# Shaping a minibinder for a Rieske domain protein

The target is a Rieske domain-containing protein from Candidatus Marsarchaeota group 2, and the sequence used here may be just one domain of it. Its binding site combines tyrosine-rich strands with neighbouring loops.

Target sequence: MDGYVAVARRSEVKPGFIKPFRYKGKRYVLVEYGGTLYCFDGLCPHEEGPLEFGQMYDKYLYCSYHQAVFDVTSGKPLPGSPTENGLNSHPVSVRDGTVYVML

Starting 72-residue minibinder: MSEHKRRMIDILERVKAKAKEKFKKSIERTIKVVKTSDDLPELAETVLVTAVIFGNDPEVIDEIKKVKAEVQ

A model of the two together, with the target as the first chain:
């Protein structure tokens, strides 16, 4: 129960878009694939590129700084990405049109 | 080298030839993955994503979609 924070309206998260938010001075992103919401640290694990300026294609999240690509369902980088480090994910819950994340 | 791998490498070389300079190294890394793996379904998925994100040629994307369907 503690640690869940209201961070967005459900309507603000759509397939193909990256919804950024900040909490206690840290950056995060929300994305949607297959009706499921995912939350990650907002900085790419490869040299801390901001994910909010990247791109979603299908289940993949692209970081523009060094062209790292991640599968959002697993957090793992695509083969050939410049990093072996995955995205740092956070649990998401949606209730009454509000998105909550455990931070 | 398999026919599917050869087609995937040809596709990636065409993506690379038209890609912005900053994307060429990422495309080259994908070419290396195609040469070193035998997991054809995973390779076709990787090539499709590479062509979409670092390219934008519908004909190339359609071609890799056909390869992907053949190896599934």
């Amino acid at each position: 129960m503690d640690g869940y924070v209201a961070v967005a309206r459900r309507s603000e998260v759509k397939p193909g878009f990256i919804k950024p938010f900040r909490y206690k001075g840290k950056r995060y992103v929300l994305v949607e694939y297959g009706g499921t919401l995912y939350c990650f640290d907002g900085l790419c694990p490869h040299e801390e590129g901001p994910l909010e300026f990247g791109q979603m294609y299908d289940k993949y999240l692209y970081c523009s700084y060094h062209q790292a690509v991640f599968d959002v369902t697993s957090g793992k980088p695509l083969p050939g990405s410049p990093t072996e480090n995955g995205l740092n994910s956070h649990p998401v819950s949606v209730r009454d049109g509000t998105v909550y994340v455990m931070l | 080298m398999s026919e599917h791998k050869r087609r995937m490498i040809d596709i990636l070389e065409r993506v690379k030839a038209k890609a912005k300079e900053k994307f060429k190294k990422s495309i080259e890394r994908t070419i290396k993955v195609v040469k070193t793996s035998d997991d054809l379904p995973e390779l076709a998925e990787t090539v499709l994503v590479t062509a979409v994100i670092f390219g934008n040629d519908p004909e190339v994307i359609d071609e890799i979609k056909k390869v992907k369907a053949e190896v599934q």

Binder helix 3 lies against the target's Tyr57, Tyr60, Tyr62 and Val69, while helices 2 and 3 both meet its Gln67 and the loop from Leu78 to Pro82. Throughout, residues cited with numbers up to 54 are the binder's, and those from 55 upward are the target's.

All structures here are predictions, and every verdict on binding is computed from their interfaces rather than measured. Each design mutates the best one so far, the incumbent, and its mutations carry forward only if it ranks better.

## 1. What happens with glutamate 45 to valine and phenylalanine 54 to tyrosine?

The design ranks worse than the start. On helix 3, Val45 removes a negative charge near the target's Asp58 but gives up a hydrogen bond to Tyr60. Tyr54 adds a hydrogen bond to the Gln67 backbone, while Thr46 loses touch with Leu78. The losses may outweigh the gains, though neither mutation is tested alone.

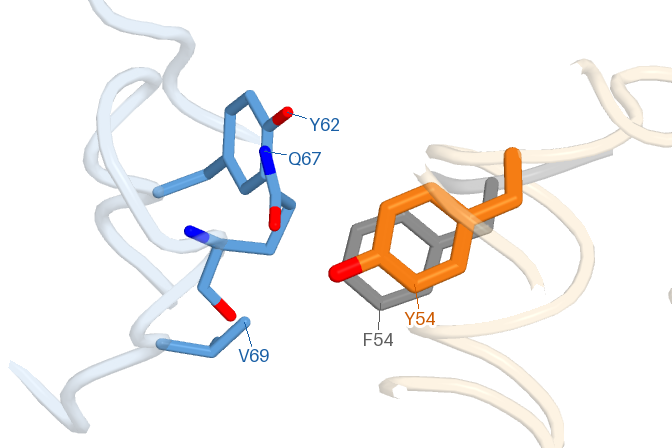
Phenylalanine 54 (gray) to tyrosine (orange), with target residues Tyr62, Gln67 and Val69 in blue. Each close-up shows one of several predicted models, with close polar atoms joined by dashes; the text counts only contacts that most of the models share.

## 2. How do glutamate 42 to isoleucine and glutamate 45 to aspartate fare?

This pair is expected to give a weaker binder. Ile42, on helix 3, reaches the target's Leu78 as well as Pro79, and Asp45 keeps the Tyr60 hydrogen bond. Packing elsewhere is both gained and lost, so the contacts offer no clear explanation.

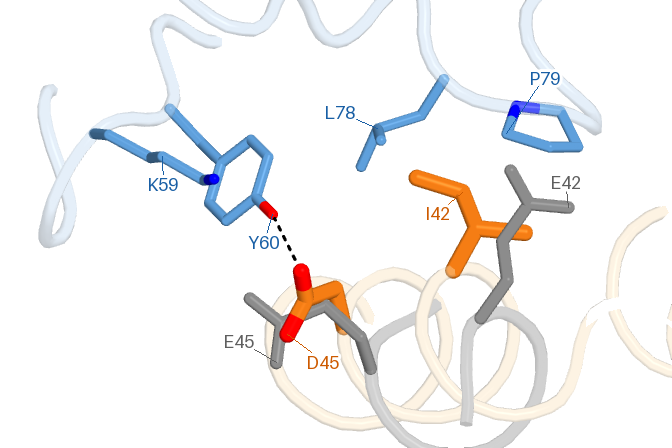
Glutamate 45 to aspartate and glutamate 42 to isoleucine, near target Lys59, Tyr60, Leu78 and Pro79.

## 3. What about glutamate 42 to aspartate with phenylalanine 54 to histidine?

It ranks far worse, and the complex cannot be modelled reliably. In the incumbent, Glu42 rests on the target's Pro79, and Phe54 on Tyr62 and Gln67. A shorter acid and a more polar ring may cover those surfaces poorly.

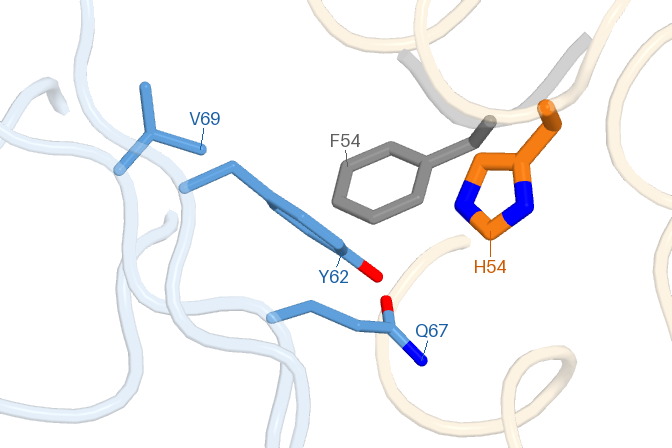
Phenylalanine 54 to histidine, beside target Tyr62, Gln67 and Val69.

## 4. What follows from phenylalanine 23 to methionine and valine 49 to glutamine?

A far weaker binder is predicted, with no dependable placement on the target. Phe23 on helix 2 normally meets Gln67, and Val49 on helix 3 sits against Tyr60 and Leu78. A polar amide plausibly suits that greasy patch badly, though the methionine may contribute.

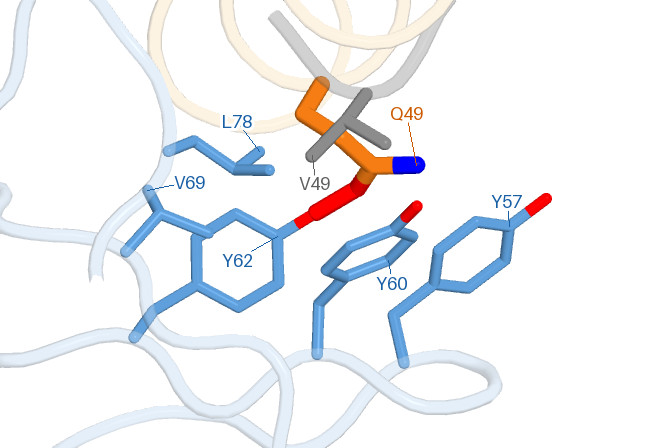
Valine 49 to glutamine, among target Tyr57, Tyr60, Tyr62, Val69 and Leu78.

## 5. How does serine 26 to tyrosine combine with arginine 29 to tryptophan?

The combination ranks far worse, and its binding geometry is uncertain. On the incumbent's helix 2, Ser26 only grazes the target's His66 and Gln67, while Arg29 lies against Gly80 and Pro82 and hydrogen-bonds to the Gly80 backbone. Two bulky rings may be hard to fit here.

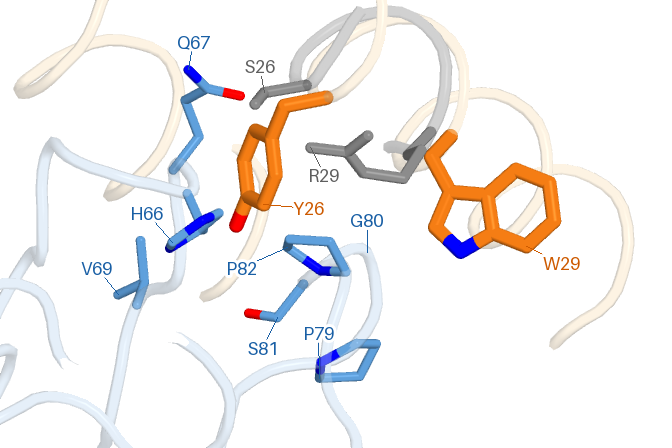
Arginine 29 to tryptophan and serine 26 to tyrosine, near target Gln67, Gly80 and Pro82.

## 6. What do serine 26 to tryptophan and arginine 29 to glutamine do?

They leave the design far below the incumbent, without a trustworthy model of the complex. Tryptophan may be too large beside the target's Gln67, and glutamine may not reach the Gly80 backbone as arginine does.

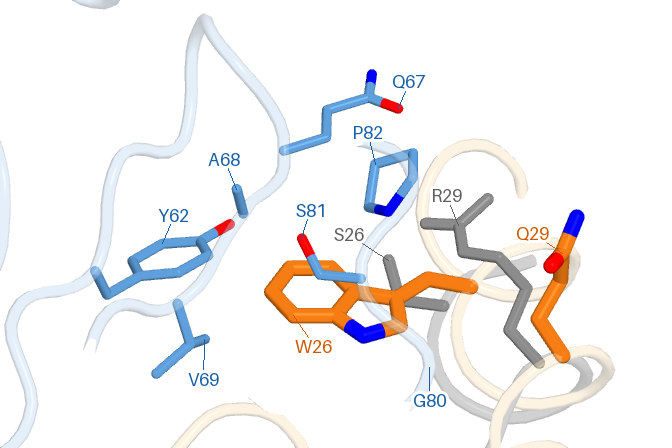
Serine 26 to tryptophan and arginine 29 to glutamine, near target Gln67, Val69, Gly80 and Pro82.

## 7. What does serine 26 to phenylalanine do alone?

It ranks worse. Where serine hardly reaches the target, the ring contacts Gln67, Val69, Gly80 and Ser81, but the binder's Phe54 loses its contact with Gln67. Added packing evidently does not guarantee a better ranking.

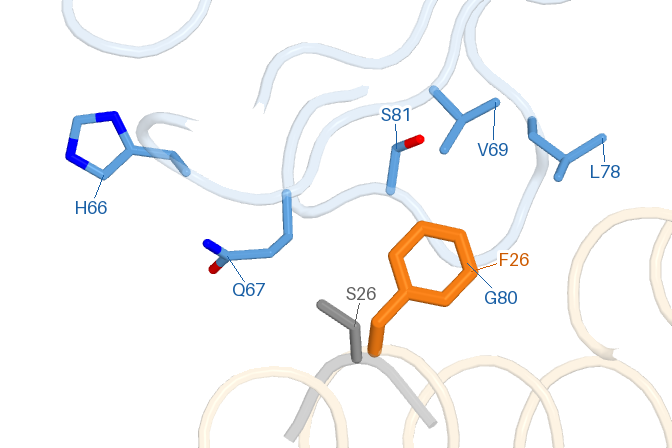
Serine 26 to phenylalanine, facing target Gln67, Val69, Gly80 and Ser81.

## 8. How does isoleucine 53 to phenylalanine fare?

This design ranks better and becomes the incumbent. Ile53 on helix 3 touches the target's Tyr62 and Val69. Phe53 keeps those and extends to Gln55, Met56, Tyr57 and Tyr60. As the only mutation, it earns the credit, probably because a broad ring covers these tyrosine-rich strands more fully than a branched chain.

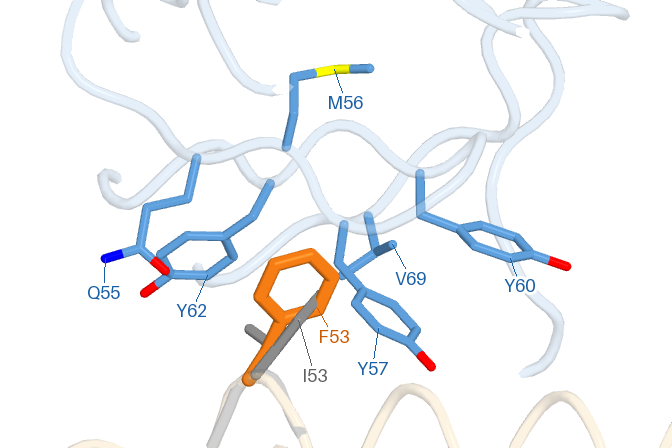
Isoleucine 53 to phenylalanine, among target Gln55, Met56, Tyr57, Tyr60, Tyr62 and Val69.

## 9. What comes of glutamate 42 to glutamine and threonine 46 to isoleucine?

The result is expected to be a weaker binder. Gln42 only brushes the target's Pro79, where glutamate makes fuller contact, and position 46 on helix 3 trades Leu78 for Pro79. Together they may loosen the hold on this loop.

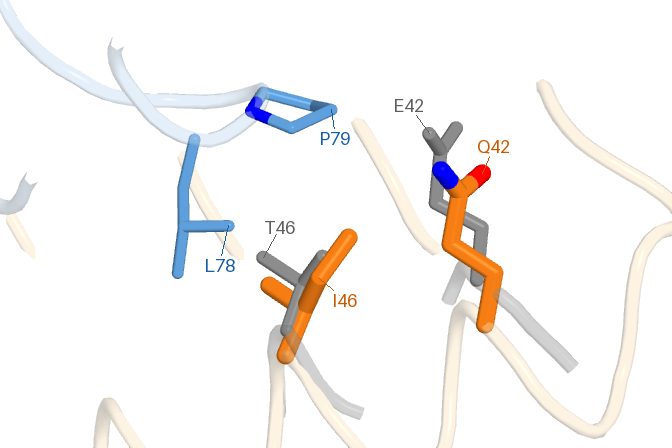
Threonine 46 to isoleucine and glutamate 42 to glutamine, beside target Leu78 and Pro79.

## 10. What about glutamate 42 to tyrosine with phenylalanine 54 to glutamate?

The ranking is far worse, and no convincing bound arrangement emerges. Replacing the ring against the target's Tyr62 with a charge could cost both packing and hydration. The bulkier residue near Pro79 might also interfere.

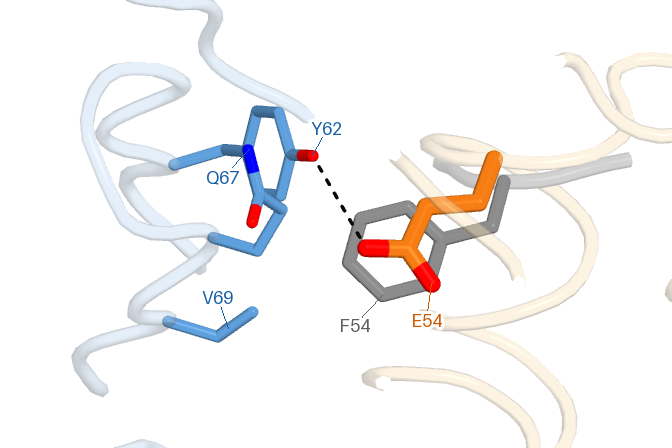
Phenylalanine 54 to glutamate, beside target Tyr62, Gln67 and Val69.

## 11. How do glutamate 45 to tyrosine and valine 52 to alanine play out?

Predicted binding is far weaker, with the binder's position unresolved. The pair removes the carboxylate that hydrogen-bonds to the target's Tyr60 and trims the helix 3 side chain resting on Tyr57. Either loss could matter.

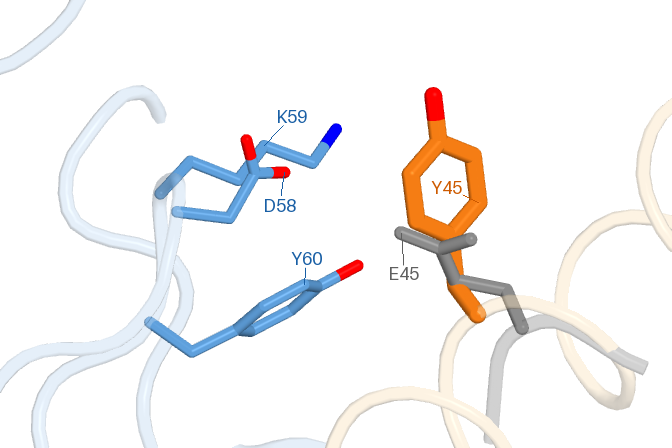
Glutamate 45 to tyrosine, near target Asp58, Lys59 and Tyr60.

## 12. What is the effect of arginine 29 to lysine?

The design ranks far worse, despite keeping the charge. Lysine still touches the target's Gly80, but leaves Pro82 and moves its hydrogen bond to the Ser81 backbone. Thr46 also loses Leu78, and Phe53 loses Met56. Shape seems to count here, perhaps because arginine's flat tip lies against the loop better than lysine's amine.

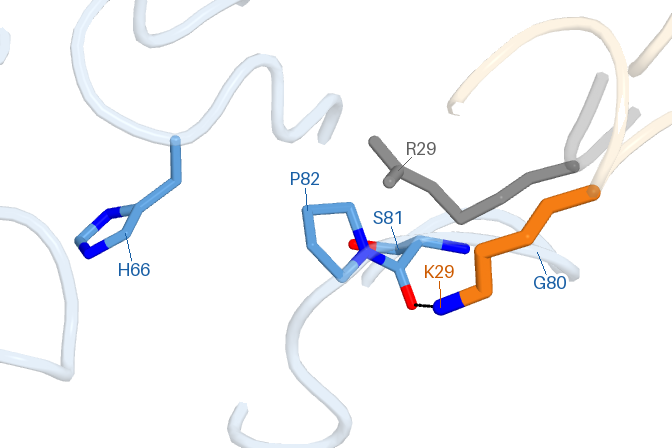
Arginine 29 to lysine, near target His66, Gly80, Ser81 and Pro82.

## 13. What happens with arginine 29 to valine and threonine 46 to glycine?

A far weaker binder is expected, and the modelled complex is unreliable. Valine probably cannot reach the target's Gly80 and Pro82. Glycine has no side chain to offer Leu78 and tends to destabilize helices.

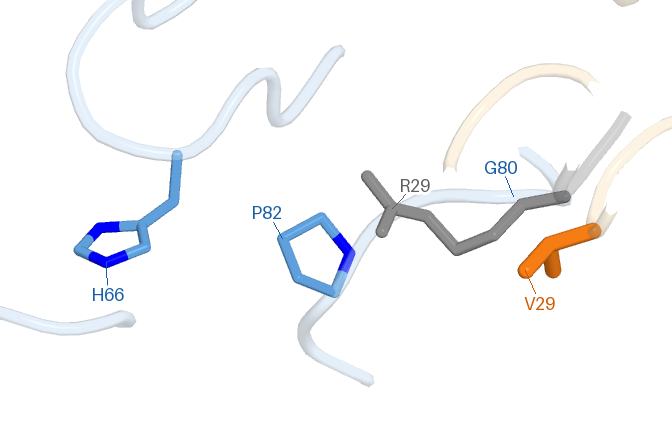
Arginine 29 to valine, near target His66, Gly80 and Pro82.

## 14. How does serine 26 to phenylalanine combine with valine 33 to phenylalanine?

Together they rank better, and both carry forward. Phe26 again reaches the target's Gln67, Val69, Gly80 and Ser81, while Phe33 on helix 2 takes valine's place against Pro79. Phe54 shifts from Gln67 to Val69, and Glu42 leaves Pro79.

Since Phe26 alone ranks worse in design 7, it may depend on Phe33 or Phe53, or Phe33 may supply the gain itself.

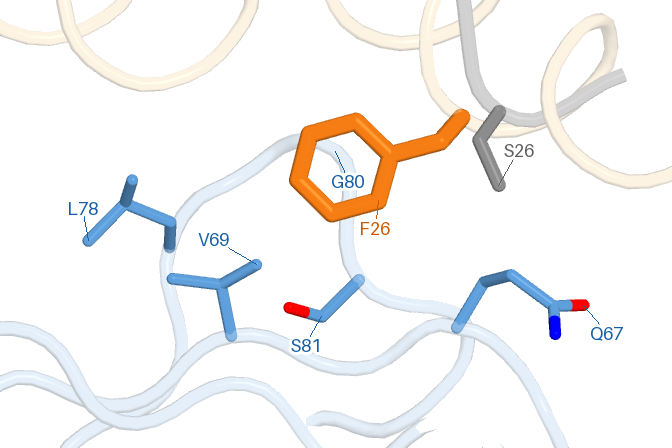
Serine 26 to phenylalanine, facing target Gln67, Val69, Leu78, Gly80 and Ser81.

## 15. What does phenylalanine 33 to leucine do?

It ranks far worse. Leucine still meets the target's Pro79, but Phe26 loses Gln67 and Phe54 loses Val69. Aromatic rings often stack well on proline, so Phe33 may seat the binder in a way that leucine cannot.

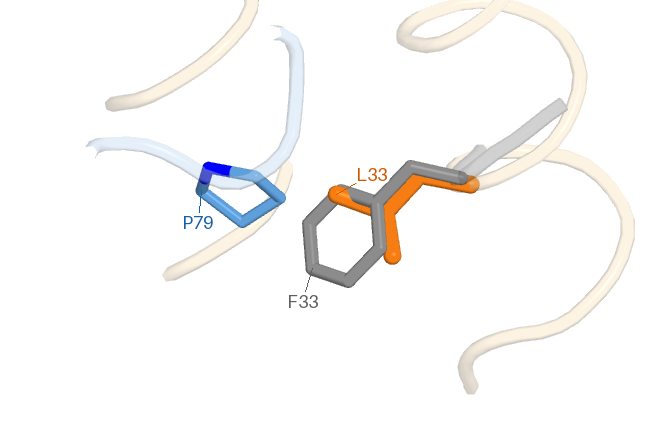
Phenylalanine 33 to leucine, beside target Pro79.

## 16. What comes of phenylalanine 23 to isoleucine and arginine 29 to tyrosine?

This design is expected to be a stronger binder and takes over as incumbent. Ile23 keeps the contact with the target's Gln67. Tyr29 gives up Gly80, including the hydrogen bond, but stays on Pro82. Around them, Phe26 moves from Gly80 to Pro82, Phe33 picks up Gly80, Glu42 returns to Pro79 and Phe54 leaves Val69.

A row of aromatic rings may suit this proline-bearing loop, though the two mutations' effects cannot be separated.

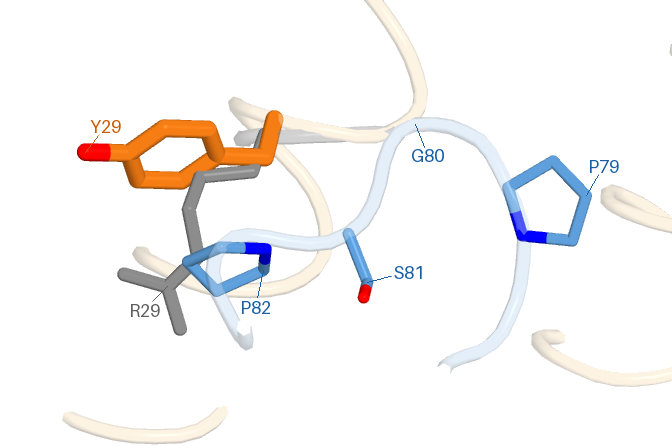
Arginine 29 to tyrosine, along target Pro79, Gly80, Ser81 and Pro82.

## 17. How do threonine 46 to phenylalanine and phenylalanine 53 to isoleucine fare?

They rank far worse, leaving no credible docked structure. Ile53 undoes the mutation that broadens contact with the target's strands in design 8, and a large ring at 46 may crowd Leu78.

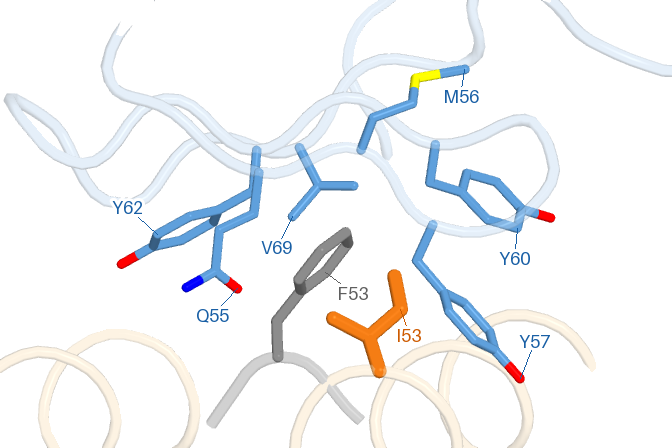
Phenylalanine 53 to isoleucine, among target Gln55, Met56, Tyr57, Tyr60, Tyr62 and Val69.

## What this target wants from a binder

Design 16 is the best overall, ranking far better than the start, with a confidently predicted interface. It carries phenylalanine 23 to isoleucine, serine 26 to phenylalanine, arginine 29 to tyrosine, valine 33 to phenylalanine and isoleucine 53 to phenylalanine.

Final sequence: MSEHKRRMIDILERVKAKAKEKIKKFIEYTIKFVKTSDDLPELAETVLVTAVFFGNDPEVIDEIKKVKAEVQ

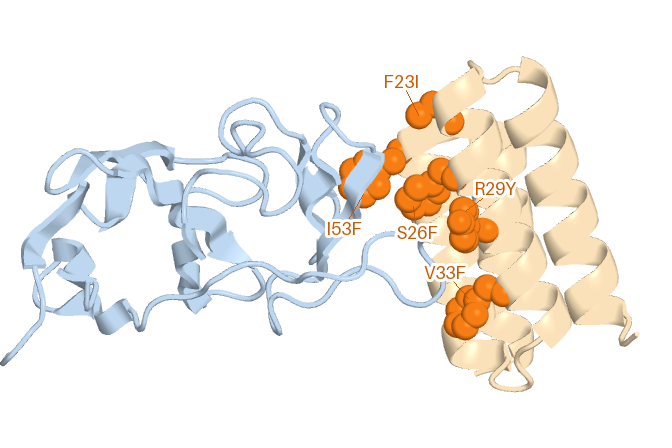
The final complex, with the target pale blue, the binder pale orange and side chains that differ from the start as orange spheres.

The predictions favor aromatic coverage of both parts of the site. On the target's strands, the clearest preference is phenylalanine at binder position 53. Around it, the best design keeps nonpolar Val49, Val52 and Phe54 against the tyrosines, plus Glu45 hydrogen-bonded to Tyr60 despite the nearby Asp58.

Along the target's Leu78 to Pro82 loop, they favor the binder's Phe26, Tyr29 and Phe33 as a set, with the most direct evidence for the ring at 33. Glu42 and Thr46 also touch this loop, while Lys22 and Ile23 rest against the target's Gln67.

The predictions argue against leucine at 33 and against swapping arginine for lysine at 29. They also disfavor designs with polar replacements at 49 or 54, alanine at 52, or changes at 42, 45 and 46, although that evidence comes only from paired mutations.